Designing a nanobody against an Olee1-like protein

The starting design is a 119-residue nanobody that sits across strands and neighbouring loops of an Olee1-like protein from Malpighiales, possibly one domain of it. Nothing here is measured in a laboratory: structures and outcomes alike are computed predictions.

Target: MAKSYLIALCFYSILSYAYADSWMVEGKVYCDSCRVEFETKLTQSLPGATVRLECRERDNGTVTYTVEGISDSKGSYHMEVPGEHEDEICEVKTVKSSREDCGEPFKGNVRARILLTKNVGVLGRRRFANPLGFMTKKPHTECNKVLEDMGFLPSEVEL

Starting nanobody: QVQLQESGGGLVQAGGSLRLSCAASGTLVKDYVMGWYRQAPGKQREWVAGISTSGSTVYADFVKGRFTISRDNAKNTVFLQMNSLKPEDTAVYYCNRDDNDYWDDDDPWGKGTQVTVSS

Predicted complex (target, then binder):
């Protein structure tokens, strides 16, 4: 009688613990109104943008895992990622903008590497990717002034 | 080919409710991020709500718990339940499949369904 209860309690605890092993991958998507591929005071959060996490084997590049997320009203996304991926290369990429006027993909900064491993000195399983975004077709009229205020030379703010 | 057909629009008084449907053929709605968009006369099309392949849902601020996106995989259909409707919600509503393309003029948008909210 007492042995049966102890065995059942152990199984219940083991099952509960195993179901808690998921990563939470988070980041932001923005609209780059200056077409500079980084945030300025003229950037806007981009709600409703689709991103994809892709994990690949290091040796052959075979895709091992994918999941898609959608940015919320603040431009933030939250993707739950089950399983262990520490021996894989995982990257978040933009897929599609929610805004037709801000739908041009970045040319250089299109992916954000993310480390799904405990070996990086960060407690817990939340991991934050660098911000990603889309560009408007034309720079905002204030962009040259904003970039000069950030310390760029006039020749560097040719937009 | 992929076809998306919106229905369920109409004329409703402020505070009322409507349920929009997006029936898909040539694709499975379970396999893609699906979204609802709207376009008022003279304005750009704007995102309203999305549902991921895992079933997670997200909403634009202006709907603030008034709208609910859902998906019925057996019917291959996406829904938008719209409650507490306001005159500002008057627009043509479109659904769209996110297929990893940019905004392209040749993307398969349906005709949409007109929602008109009178005061």

Numbering is sequential along each chain, without antibody conventions. The binder's V33, S52 and V58 gather around target I70. Its framework puts Y37 and W47 against target S98 and hydrogen-bonds through D61 to target S73. In CDR3, N96 and D98 hydrogen-bond to target K96 and T50 respectively, while W103 lies along target S97 to E100. Each round alters the parent, the best design so far.

1. Does G50F make the binder grip the target better? No, predicted binding is far worse. Binder G50, in CDR2, only grazes target I70, and with phenylalanine there the model finds no reliable pose. Glycine has no side chain, so the likely trouble is a ring with nowhere to fit. The parent stays.

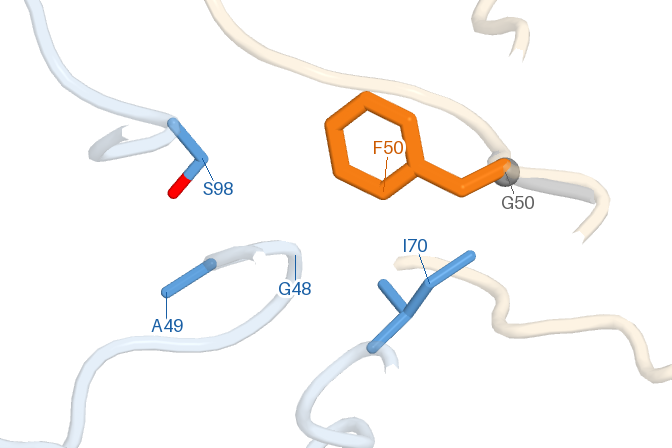
G50F laid onto the parent's pose near target G48, A49, I70 and S98, with the old side chain gray, the new one orange and target residues blue. Each close-up shows one of several predicted models, with close polar atoms joined by dashes; the description keeps to bonds found in a majority of the models.

2. How does N100Y affect binding? Positively, by prediction, and the variant becomes the parent. In CDR3, the asparagine brushes target R52 and V95, whereas the tyrosine brushes target V95 and K96. Binder D98 also stops packing against target T50. These slight contacts do not explain the gain.

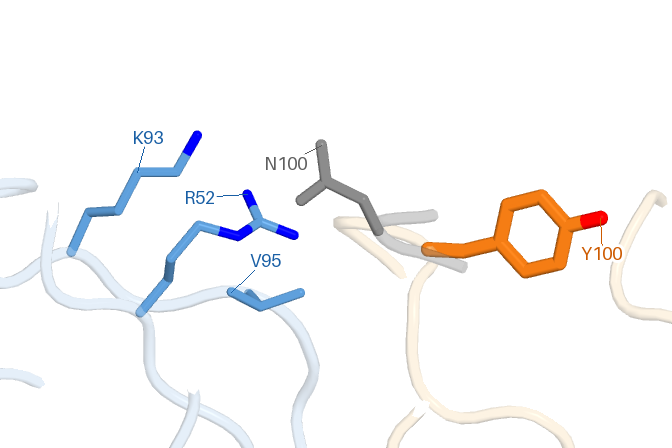
N100Y beside target R52, K93 and V95.

3. Does V33S/W103Y reduce affinity? Yes, predicted affinity falls sharply. In CDR1, valine's packing against target T50, E68 and I70 gives way to a serine hydrogen bond with E68. In CDR3, tyrosine keeps none of tryptophan's hold on the target stretch from K96 to G103. Binder R45 gains a salt bridge to target E100, but binder D107 loses one to target K96. Lost packing is a plausible cause, though neither substitution can be singled out. Both are dropped.

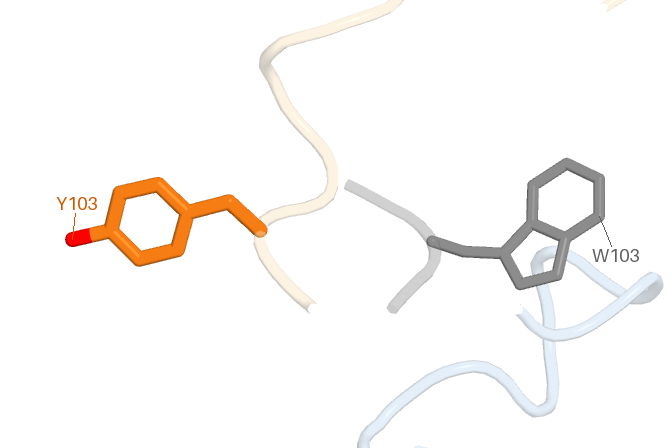
W103Y with the old binder laid onto the new pose and no target residue close enough to draw.

4. What does V33D/Y100F do to binding? The prediction is strongly unfavourable, with no dependable pose, and the parent stands. Aspartate puts a negative charge where valine meets the target's greasy I70 and acidic E68, which could mean both repulsion and costly loss of water. The binder also loses the Y100 hydroxyl, so the blame cannot be divided.

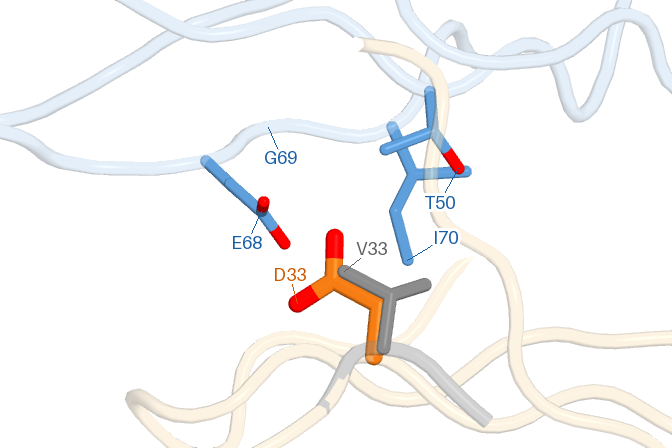
V33D laid onto the parent's pose among target T50, E68, G69 and I70.

5. Does V58I/Y100F improve binding? No, it is predicted to bind much worse and is discarded. In CDR2, isoleucine rests on target I70 and D72 just as valine does. Phenylalanine brushes target V95 instead of K96 and V95 together, and binder W103 loses its packing against target K96 and S97. Y100F now appears in two large losses, which casts suspicion on removing the hydroxyl, but it is accompanied both times.

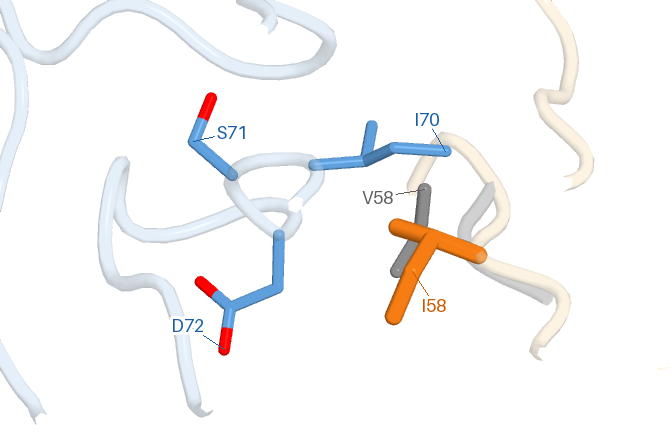
V58I next to target I70, S71 and D72.

6. What is the impact of Y59E/D99L? Strongly negative, according to the model, so the parent is kept. Binder Y59 in CDR2 lightly touches target S73, and binder D99 in CDR3 lightly touches target R52 and V95. Neither replacement keeps a steady contact. Binder Y37 leaves target S98, although binder V33 and N96 gain hydrogen bonds. Removing an acid near target R52 may matter, as may disturbing CDR2, but the contacts do not settle it.

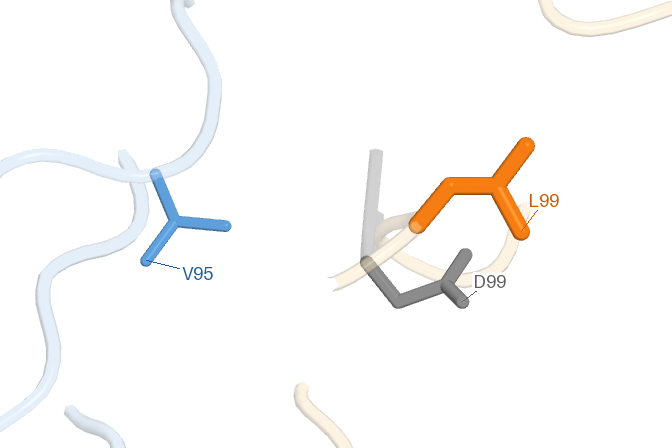
D99L near target V95.

7. Does G50R weaken binding? Yes, predicted affinity drops steeply, and no credible pose emerges. Arginine is flexible and charged, unlike phenylalanine, yet both fare badly in place of the glycine near target I70. Their shared bulk is the simplest explanation. The binder keeps G50.

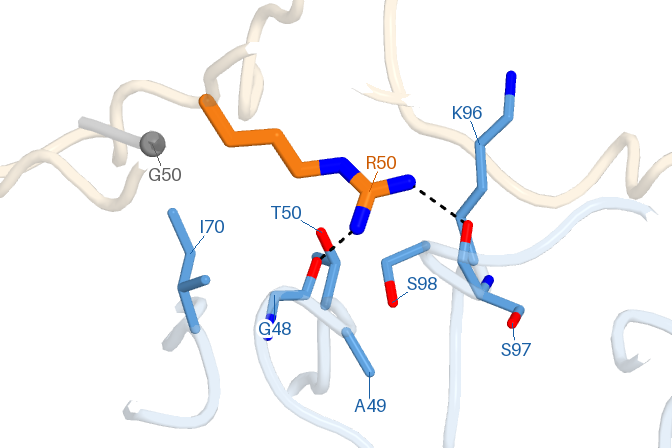
G50R amid target G48, A49, T50, I70 and K96 to S98.

8. How should the effect of S52T/Y102S be characterised? As favourable: modelled binding improves, and this is the new parent. In CDR2, threonine keeps serine's contact with target I70 and adds a methyl group that may suit that hydrophobic side chain. In CDR3, tyrosine's packing against target P105 becomes serine's light contact with target V95, G103 and P105. Binder W103 loses its packing on target K96. This round cannot show which substitution helps.

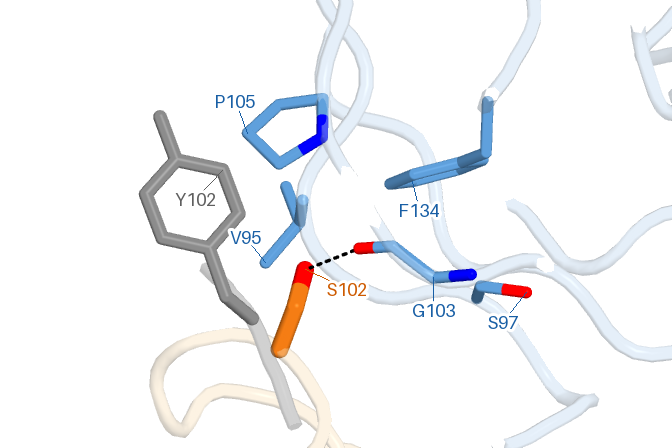
Y102S with target V95, S97, G103, P105 and F134.

9. Does R97L/W103Q make the binder hold better? Yes, predicted binding rises, and both CDR3 substitutions carry forward. Arginine only skims target K96, while leucine hydrogen-bonds to it through the backbone and removes a positive charge near that lysine. Glutamine gives up all of tryptophan's contacts along target S97 to E100. The pose shifts: binder T53 now packs against and hydrogen-bonds to target E68, and binder D99 forms a salt bridge with target R52. The gain may come from this reseating, with neither substitution earning credit alone. Evidently the tryptophan is dispensable in this setting.

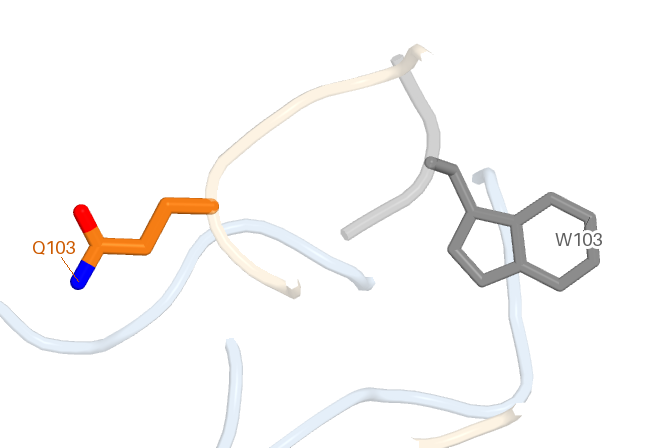
W103Q with the old binder laid onto the new pose and no target residue near enough to show.

10. How does S102R bear on binding? Negligibly, the prediction suggests, and the parent is unchanged. In the shifted pose, serine hydrogen-bonds to the backbone of target V95 and packs against V95 and K96, whereas arginine makes no lasting contact. Binder T53 loses its backbone bond to target E68. A new salt bridge from binder R45 to target E100 may compensate, or the lost contacts may be worth little.

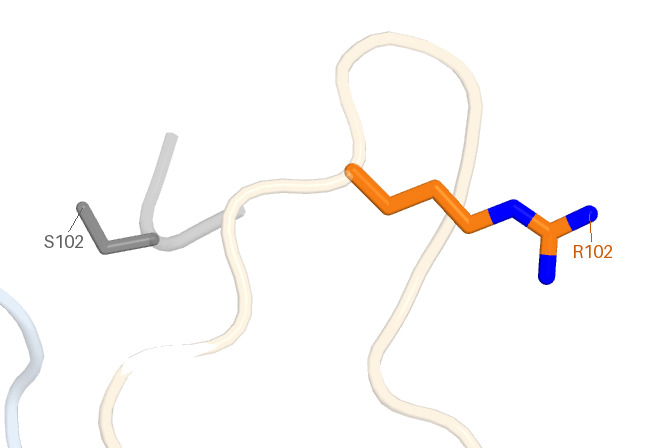
S102R with the old binder laid onto the new pose and no target residue within drawing range.

11. Does T52S lower affinity? Yes, predicted affinity decreases, so threonine stays. Threonine packs against target E68 and I70, which serine hardly reaches. Binder W47 also loses target I70, and binder T53 loses its packing and backbone bond to target E68. This reversal isolates one methyl group, which probably keeps the patch snug, and it suggests that S52T contributes to the gain in round 8.

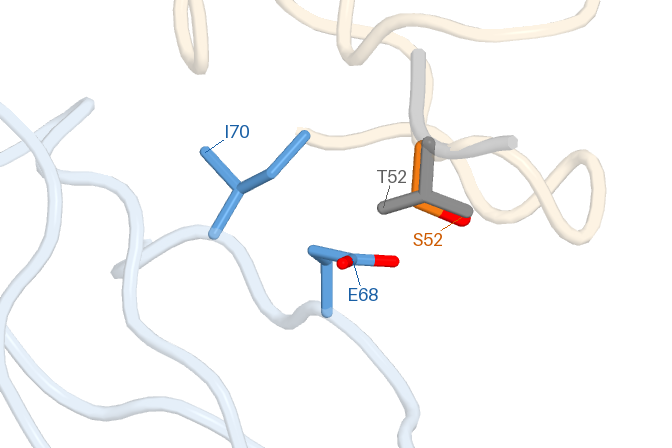
T52S beside target E68 and I70.

12. What effect does T53I/D98E have? A neutral one: computed binding is about the same, and neither substitution is kept. In CDR2, isoleucine trades threonine's hydrogen bonds to target E68 for a glancing touch. In CDR3, glutamate skims target T50, V95 and K96 as aspartate does. Binder T52 loses its packing on target E68, and binder L97 its bond to target K96. These contacts seem expendable, unless the substitutions offset each other.

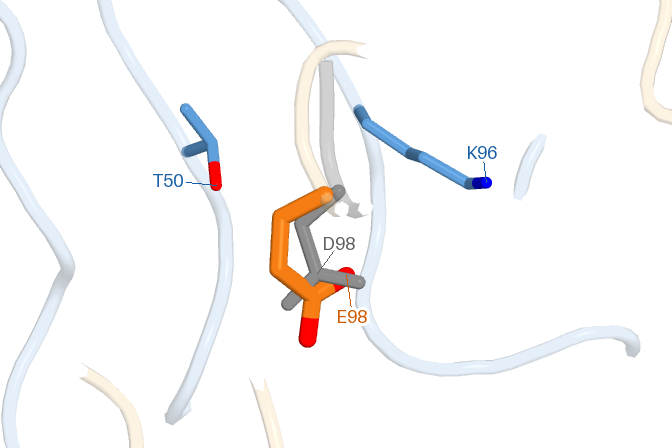
D98E near target T50 and K96.

13. Does G50E/T53Y strengthen binding? No, predicted binding declines greatly, with no trustworthy pose, and the parent remains. Tyrosine replaces the small threonine bonded to target E68, and glutamate fills the glycine position near target I70. Crowding at binder position 50 would fit rounds 1 and 7, although the tyrosine may contribute.

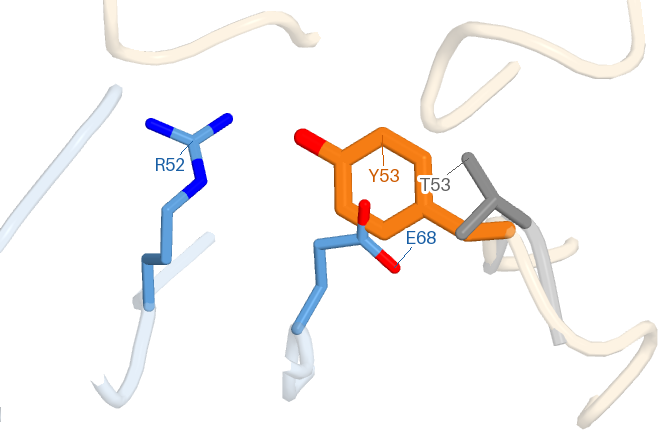
T53Y laid onto the parent's pose by target R52 and E68.

14. How does binding respond to V33H/D98S? Very badly in the model, which cannot place the binder convincingly, so both are dropped. Histidine brings a larger, polar ring to valine's seat on target T50, E68 and I70. Serine removes an acid lying loosely beside target K96. Either could hurt.

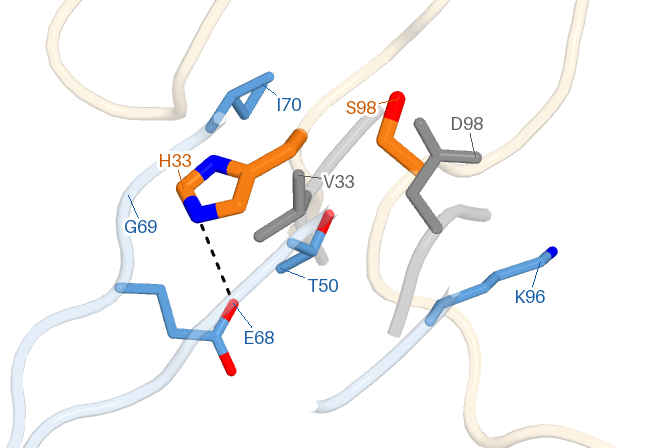
V33H/D98S with target T50, E68, G69, I70 and K96.

15. Does V33I/Y100H cost affinity? Yes, predicted affinity decreases, and the parent is retained. Isoleucine packs against target E68, G69 and I70 but no longer T50. Histidine brushes target R52 and E68 instead of K96. Binder R45 and N96 gain polar contacts, while binder W47 loses target I70 and the binder's T52 and T53 loosen on target E68. The larger side chain at position 33 may nudge this cluster apart, but histidine's share is unknown.

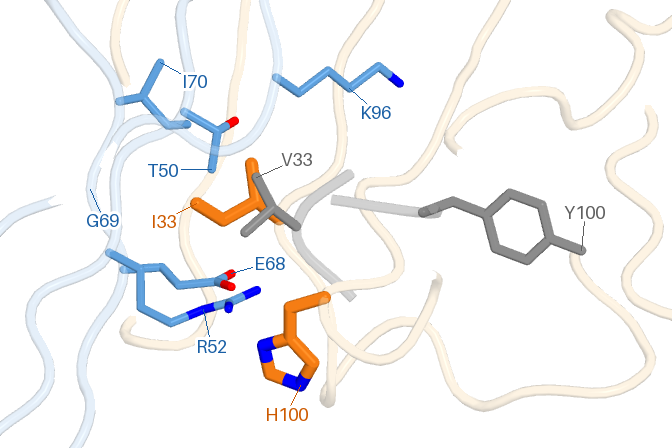
V33I/Y100H among target T50, R52, E68, G69, I70 and K96.

The best design comes from round 9 and carries S52T/R97L/N100Y/Y102S/W103Q. It is predicted to bind far better than the start, with a confidently modelled interface.

Final nanobody: QVQLQESGGGLVQAGGSLRLSCAASGTLVKDYVMGWYRQAPGKQREWVAGITTSGSTVYADFVKGRFTISRDNAKNTVFLQMNSLKPEDTAVYYCNLDDYDSQDDDDPWGKGTQVTVSS

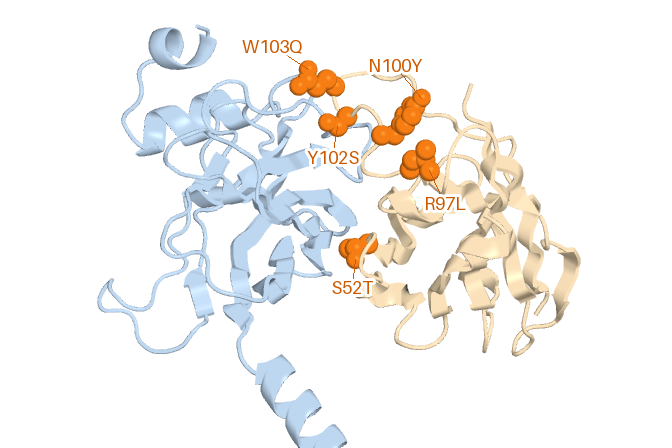
The final complex, with the target pale blue, the binder pale orange and side chains that differ from the start as orange spheres.

The predictions favour close packing around target I70 by binder V33, W47, T52 and V58, with glycine at position 50 and threonine over serine at 52. They favour tyrosine at binder position 100, for reasons the contacts leave unclear. The target's basic residues meet binder acids, R52 with D99 and K96 with D107, while binder Y37 and D61 hold target S98 and S73, though none of these pairs is tested alone. Binder positions 53, 98 and 102 tolerate some change, and 103 need not touch the target when paired with L97. Above all, the predictions argue against bulky side chains at binder position 50. They also discourage replacing binder V33 or Y100, although those replacements are only tried alongside other substitutions.